# Side-chain recognition between a helical minibinder and a DUF6265 protein

The target is a DUF6265 family protein from the Bacteroidota/Chlorobiota group, possibly a single domain of it. All structures and shifts in binding described here are computed, and none has been checked by experiment.

Target sequence: MRKIILLCLMVFSTTKIFAQNSGNLTDIEFIAGHWQTNKDGSTIEAFWTEAEGDNMVGVVRMIKEDKATLYEMFAIEMTDSGLEVKVKHFKPGLIGLEAKDNYDHYTFLESSKGRAVFEKQGNDIRVLYEKRPGNKFAIAIGKPVNGEWKFEDFWVFTEMK

Starting binder: QEEEEEAEEEINALLRELFALAKEFYANPGKATDDQIAKYKAARDRAQDAIDNDNISDVDKDVFRYIYNMLSDALEEAQQ

The two are predicted to dock like this:
Amino acid sequence: MRKIILLCLMVFSTTKIFAQNSGNLTDIEFIAGHWQTNKDGSTIEAFWTEAEGDNMVGVVRMIKEDKATLYEMFAIEMTDSGLEVKVKHFKPGLIGLEAKDNYDHYTFLESSKGRAVFEKQGNDIRVLYEKRPGNKFAIAIGKPVNGEWKFEDFWVFTEMK
Amino acid sequence: QEEEEEAEEEINALLRELFALAKEFYANPGKATDDQIAKYKAARDRAQDAIDNDNISDVDKDVFRYIYNMLSDALEEAQQ
């Protein structure tokens, strides 16, 4: 009786802690590459490295009227808590728009082939990364609507060669 | 030179303040209270004032426009 109960608690506790069940870099590696799209008069260009070691890094730059308007820096990291995406924003000149120790923080929620979903810490927002037909890749924002998560495309990138 | 650096620091502080408010509102527009909605509308108005200010660089105005659009989108969603 005592061994079975303790084993069940330990099994459930350890599965919650282990990073293997909380995503891995292979779940999002499909975003590696060089991408471009247009939105609201801006050219949005993005690049993510392939996974190396415990991370992938990426950048996004927004160009409007031949000028940079915003930069984003991505750190996609395997941590003790699982796969995480961290994003900071900068105006031209690399002046940060978050305080020194702050960043947008997303934790892995689920994946399938060519699809990965993260949730933002402290908010009711999810982010979907998804391969699309025609060598496209989408980043979509999910918000709760009537008890369901509704994703709307934020950027739909085309691969650059 | 010293006066320009103080002005730049004030603009960067304002950008950080308004960007933080924009992200907060964007994340949860349907749960904003009336007092929070008033705060976010004021933040949008401050972004607009910066966009209209001839002493603010075009680079900084573009960032204020980005912030303004985040606040406007969140406000529109909150009114549904």
């Amino acid at each position: 009786m005592r061994k079975i109960i303790l084993l069940c608690l330990m099994v459930f506790s350890t599965t919650k802690i282990f990073a293997q069940n909380s995503g891995n870099l292979t779940d999002i590696e499909f975003i590696a590459g060089h991408w471009q799209t247009n939105k609201d008069g801006s050219t949005i260009e993005a690049f993510w490295t392939e996974a190396e070691g415990d991370n992938m890094v990426g950048v996004v730059r927004m160009i409007k009227e031949d000028k940079a308007t915003l930069y984003e820096m991505f750190a996609i990291e395997m941590t003790d808590s699982g796969l995480e995406v961290k994003v900071k924003h900068f105006k031209p000149g690399l002046i940060g728009l978050e305080a020194k120790d702050n960043y947008d923080h997303y934790t892995f929620l689920e994946s399938s082939k060519g699809r990965a979903v993260f949730e933002k810490q402290g908010n009711d927002i999810r982010v979907l990364y998804e391969k699309r037909p025609g060598n496209k890749f989408a980043i979509a924002i999910g918000k709760p609507v009537n008890g369901e998560w509704k994703f709307e495309d934020f950027w739909v990138f085309t691969e650059m060669k | 030179q010293e006066e320009e650096e103080e002005a730049e620091e004030e603009i960067n502080a304002l950008l950080r303040e308004l960007f933080a408010l924009a992200k907060e509102f964007y994340a949860n527009p349907g749960k904003a209270t009336d007092d929070q909605i008033a705060k976010y509308k004021a933040a949008r108005d401050r972004a607009q004032d910066a966009i209209d200010n001839d002493n603010i660089s075009d680079v900084d105005k573009d960032v204020f426009r980005y912030i303004y659009n985040m606040l406007s989108d969140a406000l529109e969603e909150a009114q549904q």

The 80-residue binder rests its first and third helices against a surface made largely of strands. Along helix 1, Asn12 hydrogen-bonds to target Lys91, Arg16 to the backbone of target Gly96, and Phe19 lies against target His89 and Leu97. Lys23 pairs with the target's Glu98 and Asp104, while Tyr26 meets target Lys143 and Ala27 meets target Asn123 and Ile125.

From helix 3, Asp60, Asp62 and Glu77 form salt bridges with the target's Lys91, Lys67 and Lys143, respectively. Val59, Val63 and Tyr66 add nonpolar contact. Each variant changes the binder and is compared with the reference, the best design up to that point.

## 1. Binder positions 59 and 77

The pair p.Val59Pro and p.Glu77Ile is predicted to be neutral. In helix 3, position 59 gives up its contact with target Pro92 and only grazes target Lys67. Ile77 leans on target Lys143 but cannot pair with its charge. Elsewhere, binder Ala27 leaves target Ile125, while it and Asn28 gain hydrogen bonds to the backbone of target Asp124, perhaps offsetting the losses. The starting design remains the reference.

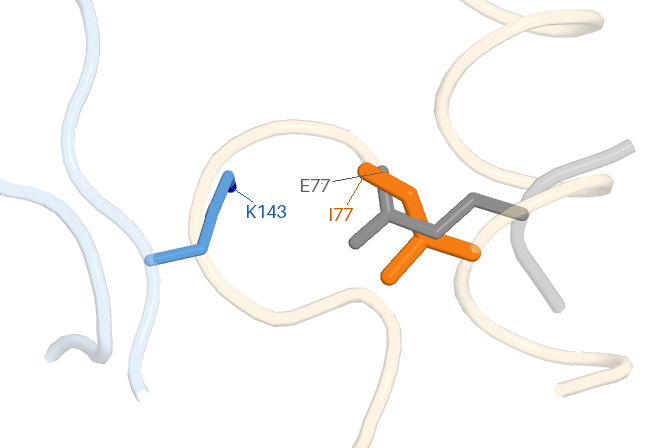
The p.Glu77Ile change beside target Lys143, with the old side chain in gray, the new one in orange and target residues in blue. Each close-up shows one of several predicted models, with close polar atoms joined by dashes; only those that persist from model to model count as bonds in the text.

## 2. Binder positions 32 and 77

With p.Ala32Leu and p.Glu77Gln, the design ranks about level with the reference. Loop position 32 makes no lasting target contact with either side chain. Gln77 replaces the salt bridge to target Lys143 with a hydrogen bond, again suggesting that this charge is dispensable. Neither change is kept.

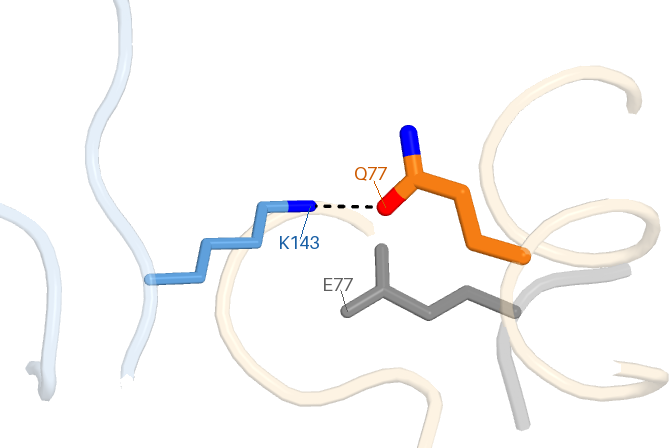
Position 77 in p.Glu77Gln, shown with target Lys143.

## 3. Binder positions 12 and 16

Combining p.Asn12Ser and p.Arg16Asn is predicted to be strongly deleterious. Ser12 loses the hydrogen bond to target Lys91 and merely brushes target Ile95. Asn16 loses both the bond to target Gly96 and firm contact with target Leu97. These shorter helix 1 side chains probably cannot reach their partners, though their shares of the loss are unknown. Both are discarded.

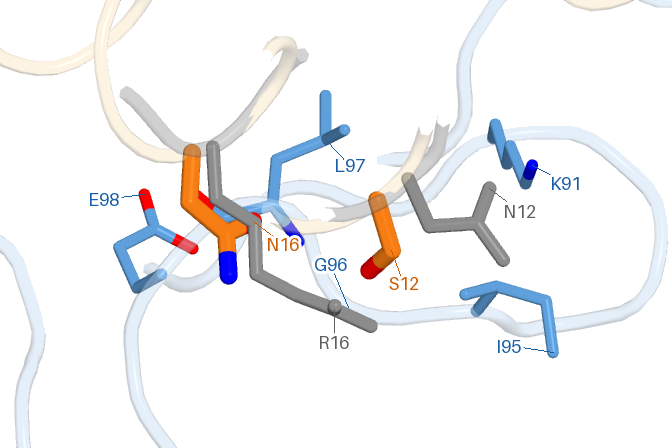
The changes p.Arg16Asn and p.Asn12Ser, with target Lys91, Ile95, Gly96, Leu97 and Glu98.

## 4. Binder positions 26 and 31

Introducing p.Tyr26Asp and p.Lys31Asn leaves predicted binding essentially unchanged. Tyr26 lay against target Lys143 and bonded to it through the backbone; Asp26 forms a salt bridge with it instead, apparently an even exchange. In the loop, Asn31 loses a faint contact with target Asp124. The reference stands.

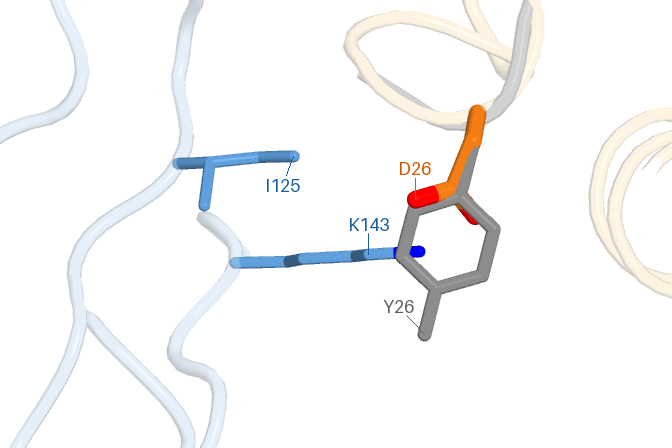
The p.Tyr26Asp change near target Ile125 and Lys143.

## 5. Binder positions 35 and 62

The variant carrying p.Asp35Glu and p.Asp62Asn outperforms the reference in silico. Position 35, in helix 2, has no steady target contact before or after. Asn62 surrenders the salt bridge with target Lys67 and now only skims that residue and target Thr69. Binder Asp73 also comes close to the like-charged target Asp40. These contacts do not explain the gain. Both changes enter the new reference.

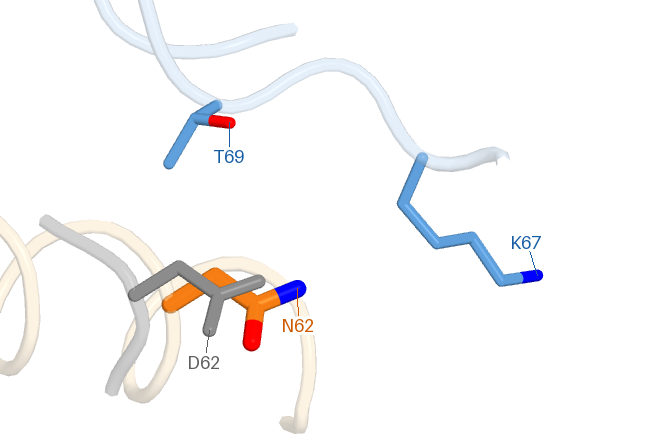
Position 62 in p.Asp62Asn, with target Lys67 and Thr69.

## 6. Binder positions 15, 60 and 66

Together, p.Leu15Ile, p.Asp60Glu and p.Tyr66Ile make the design far less likely to bind, by the model. No reliable bound arrangement emerges. Previously, Leu15 lightly touched target Lys91 and Leu97, Asp60 paired with that lysine, and Tyr66 covered target Met62 and Leu70. Losing the broad ring or lengthening the acid could spoil the fit, but the cause is unresolved. All three are dropped.

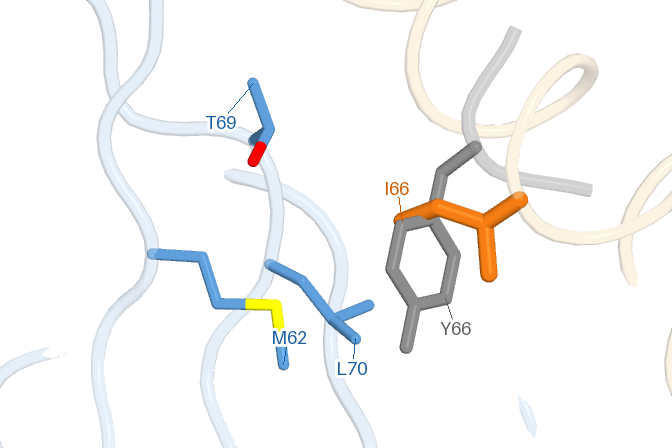
The p.Tyr66Ile change with target Met62, Thr69 and Leu70.

## 7. Binder positions 16 and 69

A design with p.Arg16Tyr and p.Asn69Gln is expected to be a much weaker binder. Tyr16 spreads over the target's Leu97, Glu98 and Ala99 but lacks arginine's hydrogen bond to the Gly96 backbone. Gln69, in helix 3, loses only a glancing contact with target Lys64. Both replacements of Arg16 forfeit the same bond, suggesting that bulk cannot stand in for it. The reference is retained.

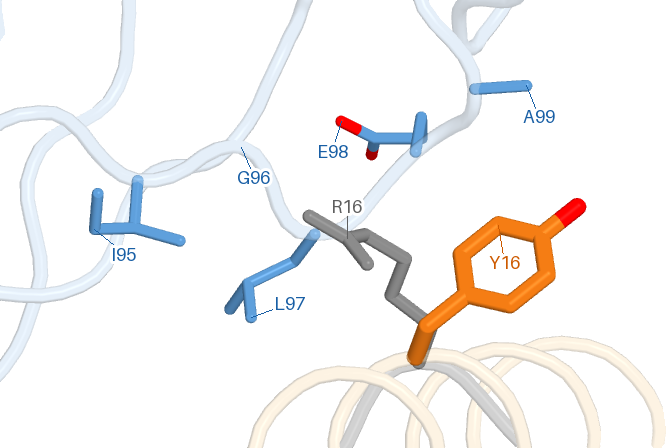
Position 16 in p.Arg16Tyr, alongside target Ile95, Gly96, Leu97, Glu98 and Ala99.

## 8. Binder positions 12, 27 and 29

The set p.Asn12Asp, p.Ala27Asp and p.Pro29Ala is predicted to be beneficial. Asp12 turns the hydrogen bond with target Lys91 into a salt bridge. Asp27 keeps alanine's contacts with target Asn123 and Ile125, adding a hydrogen bond to the former and a salt bridge with target Lys120. In the loop, Ala29 loses proline's contact with target Lys143. Placing acids beside lysines plausibly helps, although no single change can be credited. All three are carried forward.

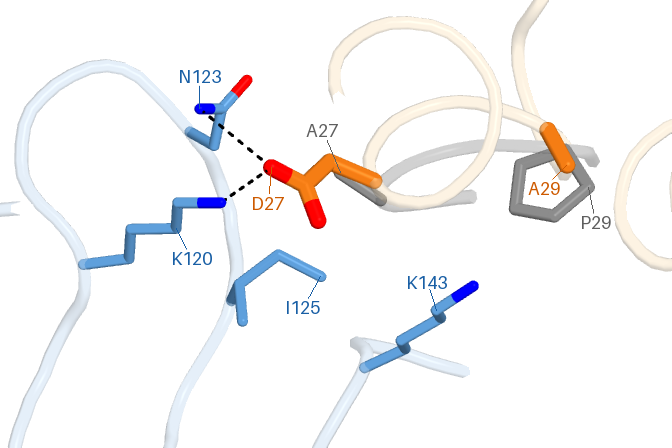
The changes p.Ala27Asp and p.Pro29Ala, with target Lys120, Asn123, Ile125 and Lys143.

## 9. Binder positions 26 and 30

Adding p.Tyr26Phe and p.Gly30Leu yields a design that ranks better. Phe26 preserves the backbone hydrogen bond to target Lys143 and now nestles against target Ile141 and Phe154, nonpolar neighbours suited to a ring without a hydroxyl. Leu30 rests on target Lys143, where glycine made no steady contact. The added nonpolar contact at either site may account for the gain. This variant becomes the reference.

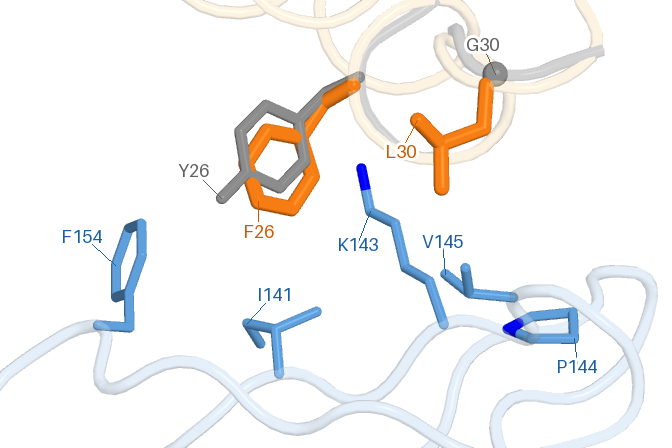
The changes p.Tyr26Phe and p.Gly30Leu among target Ile141, Lys143, Pro144, Val145 and Phe154.

## 10. Binder positions 27 and 63

The combination of p.Asp27Lys and p.Val63His underperforms badly in silico, and the model cannot place it with confidence. Lysine puts a positive charge where Asp27 paired with target Lys120. Histidine brings a larger, polar ring where Val63 lightly touched the target's Thr69, Leu70, Lys91, Pro92 and Leu97. Repulsion, crowding or both could be responsible. Neither change is adopted.

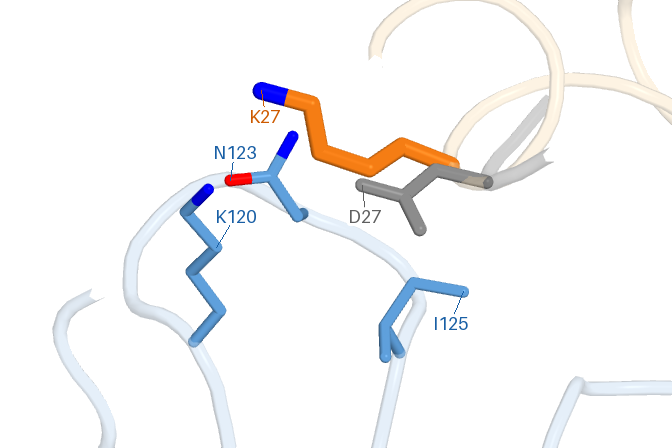
The p.Asp27Lys change with target Lys120, Asn123 and Ile125.

## 11. Binder positions 27 and 45

For p.Asp27Ala with p.Asp45Gln, the predicted effect is neutral. Ala27 still contacts target Asn123 and Ile125, but the hydrogen bond and the salt bridge to target Lys120 are gone. Position 45, in helix 2, remains without a steady partner. The polar bonds of Asp27 thus appear optional, which cautions against crediting them for the gain in variant 8. The reference keeps both aspartates.

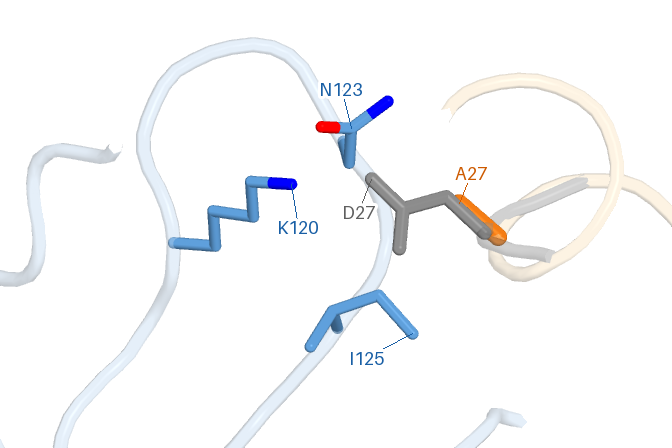
Position 27 in p.Asp27Ala, facing target Lys120, Asn123 and Ile125.

## 12. Binder positions 12, 19 and 77

With p.Asp12Ser, p.Phe19Val and p.Glu77Ile, the design ranks far worse and has no dependable bound structure. The changes remove the acids that paired with target Lys91 and Lys143, and the ring that lay on target His89 and Leu97. Because Ile77 was tolerated in variant 1, suspicion falls mainly on the two shortened helix 1 side chains. The variant is set aside.

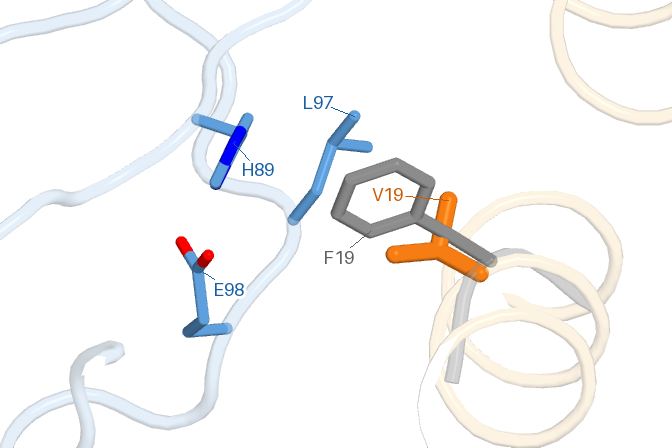
The p.Phe19Val change near target His89, Leu97 and Glu98.

## 13. Binder positions 23 and 27

Pairing p.Lys23Tyr with p.Asp27Arg is expected to give a far weaker binder, for which no trustworthy placement is found. Tyrosine cannot reproduce the salt bridges of Lys23 to target Glu98 and Asp104. Arginine, like the earlier lysine, brings length and positive charge to a site beside target Lys120. Either mismatch might suffice, and neither change is retained.

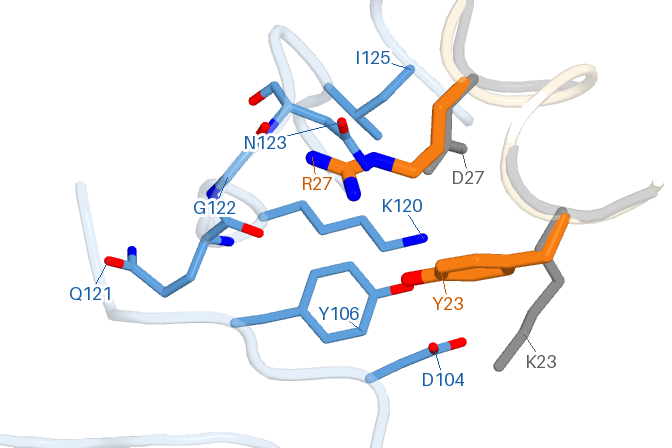
The changes p.Asp27Arg and p.Lys23Tyr laid onto the earlier design's pose, with target residues including Asp104, Tyr106, Lys120, Asn123 and Ile125.

## 14. Binder positions 19 and 30

The changes p.Phe19Tyr and p.Leu30Tyr make the design about as likely to bind, by the model. Tyr19 maintains contact with target His89 and Leu97 and adds a hydrogen bond to the histidine. Tyr30 extends from target Lys143 to Pro144. Nearby, binder Asn28 gains a hydrogen bond to target Asn123, while binder Lys31 loses a salt bridge with target Asp124. Both sites seem to accommodate tyrosine without net benefit, so the reference holds.

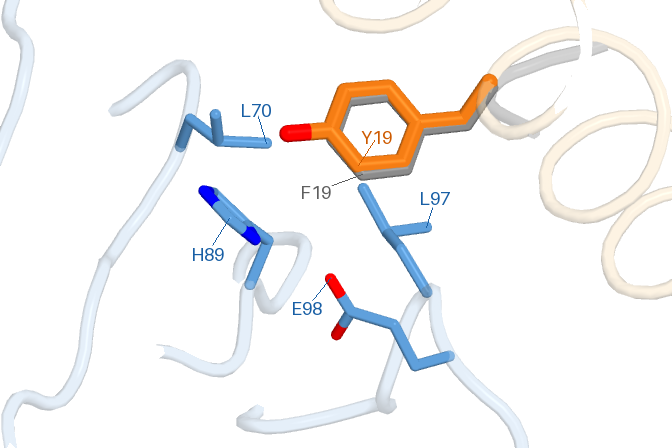
Position 19 in p.Phe19Tyr, with target Leu70, His89, Leu97 and Glu98.

## 15. Binder positions 23 and 60

Making p.Lys23His and p.Asp60Tyr together is predicted to be severely deleterious, leaving the binder's position uncertain. Histidine is shorter than lysine and usually uncharged, so it is a poor partner for target Glu98 and Asp104. Tyr60 removes an acid that paired with target Lys91. Lost charge pairing on either helix may explain the result. Both changes are rejected.

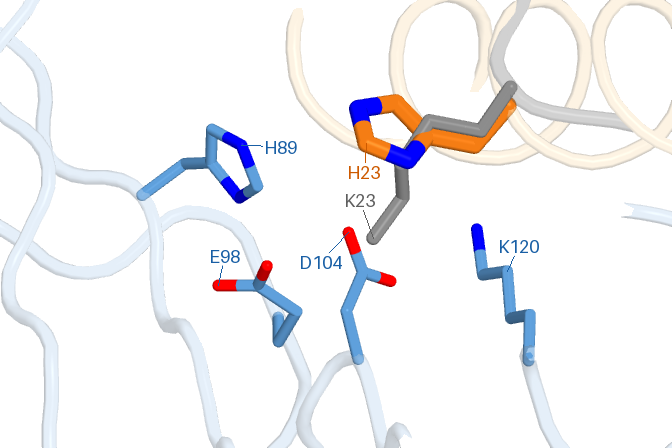
The p.Lys23His change with target His89, Glu98, Asp104 and Lys120.

## 16. Binder positions 19 and 27

The variant with p.Phe19His and p.Asp27His ranks much worse. His19 still lies against target His89 and Leu97, and His27 against target Lys120, Asn123 and Ile125, though without aspartate's polar bonds. Alanine lost those bonds at little predicted cost, so the contacts alone do not explain the drop. The more polar ring at 19 or the extra bulk at 27 may be at fault. The reference is unchanged.

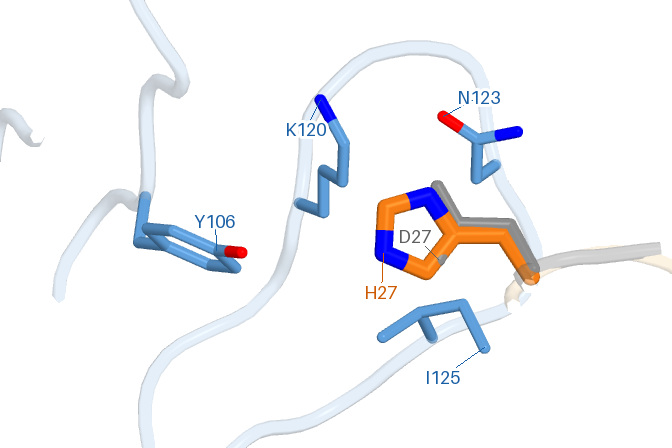
The p.Asp27His change among target Tyr106, Lys120, Asn123 and Ile125.

## The resulting design

The best design overall is variant 9, which ranks far better than the start and has a confidently modelled interface. It carries p.Asn12Asp, p.Tyr26Phe, p.Ala27Asp, p.Pro29Ala, p.Gly30Leu, p.Asp35Glu and p.Asp62Asn.

Final binder: QEEEEEAEEEIDALLRELFALAKEFFDNALKATDEQIAKYKAARDRAQDAIDNDNISDVDKNVFRYIYNMLSDALEEAQQ

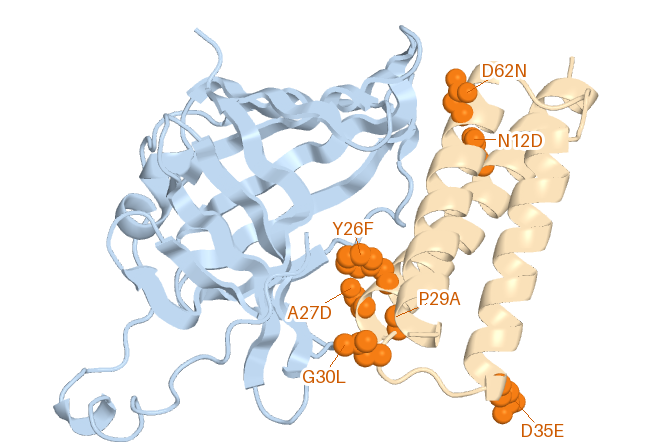
The whole final complex, with the target in pale blue, the binder in pale orange and side chains that differ from the start as orange spheres.

## What the target asks of a binder

The predictions favor an interface carried chiefly by helix 1. They favor aspartate at 12 for target Lys91, arginine at 16 for the backbone of target Gly96, phenylalanine or tyrosine at 19 over target His89 and Leu97, and lysine at 23 for target Glu98 and Asp104. Phe26 against target Ile141 and Phe154, with leucine or tyrosine at 30 against target Lys143, extends the nonpolar contact. Position 27 appears to need a small side chain, either aspartate or alanine.

On helix 3, the predictions support keeping Asp60 opposite target Lys91, a small nonpolar residue at 63, and Tyr66 over target Met62 and Leu70. The salt bridges from positions 62 and 77 appear expendable.

Since every variant combines changes, the warnings are inferences. The predictions disfavor serine at 12, replacing Arg16 or Lys23, valine or histidine at 19, and bulky or positively charged residues at 27.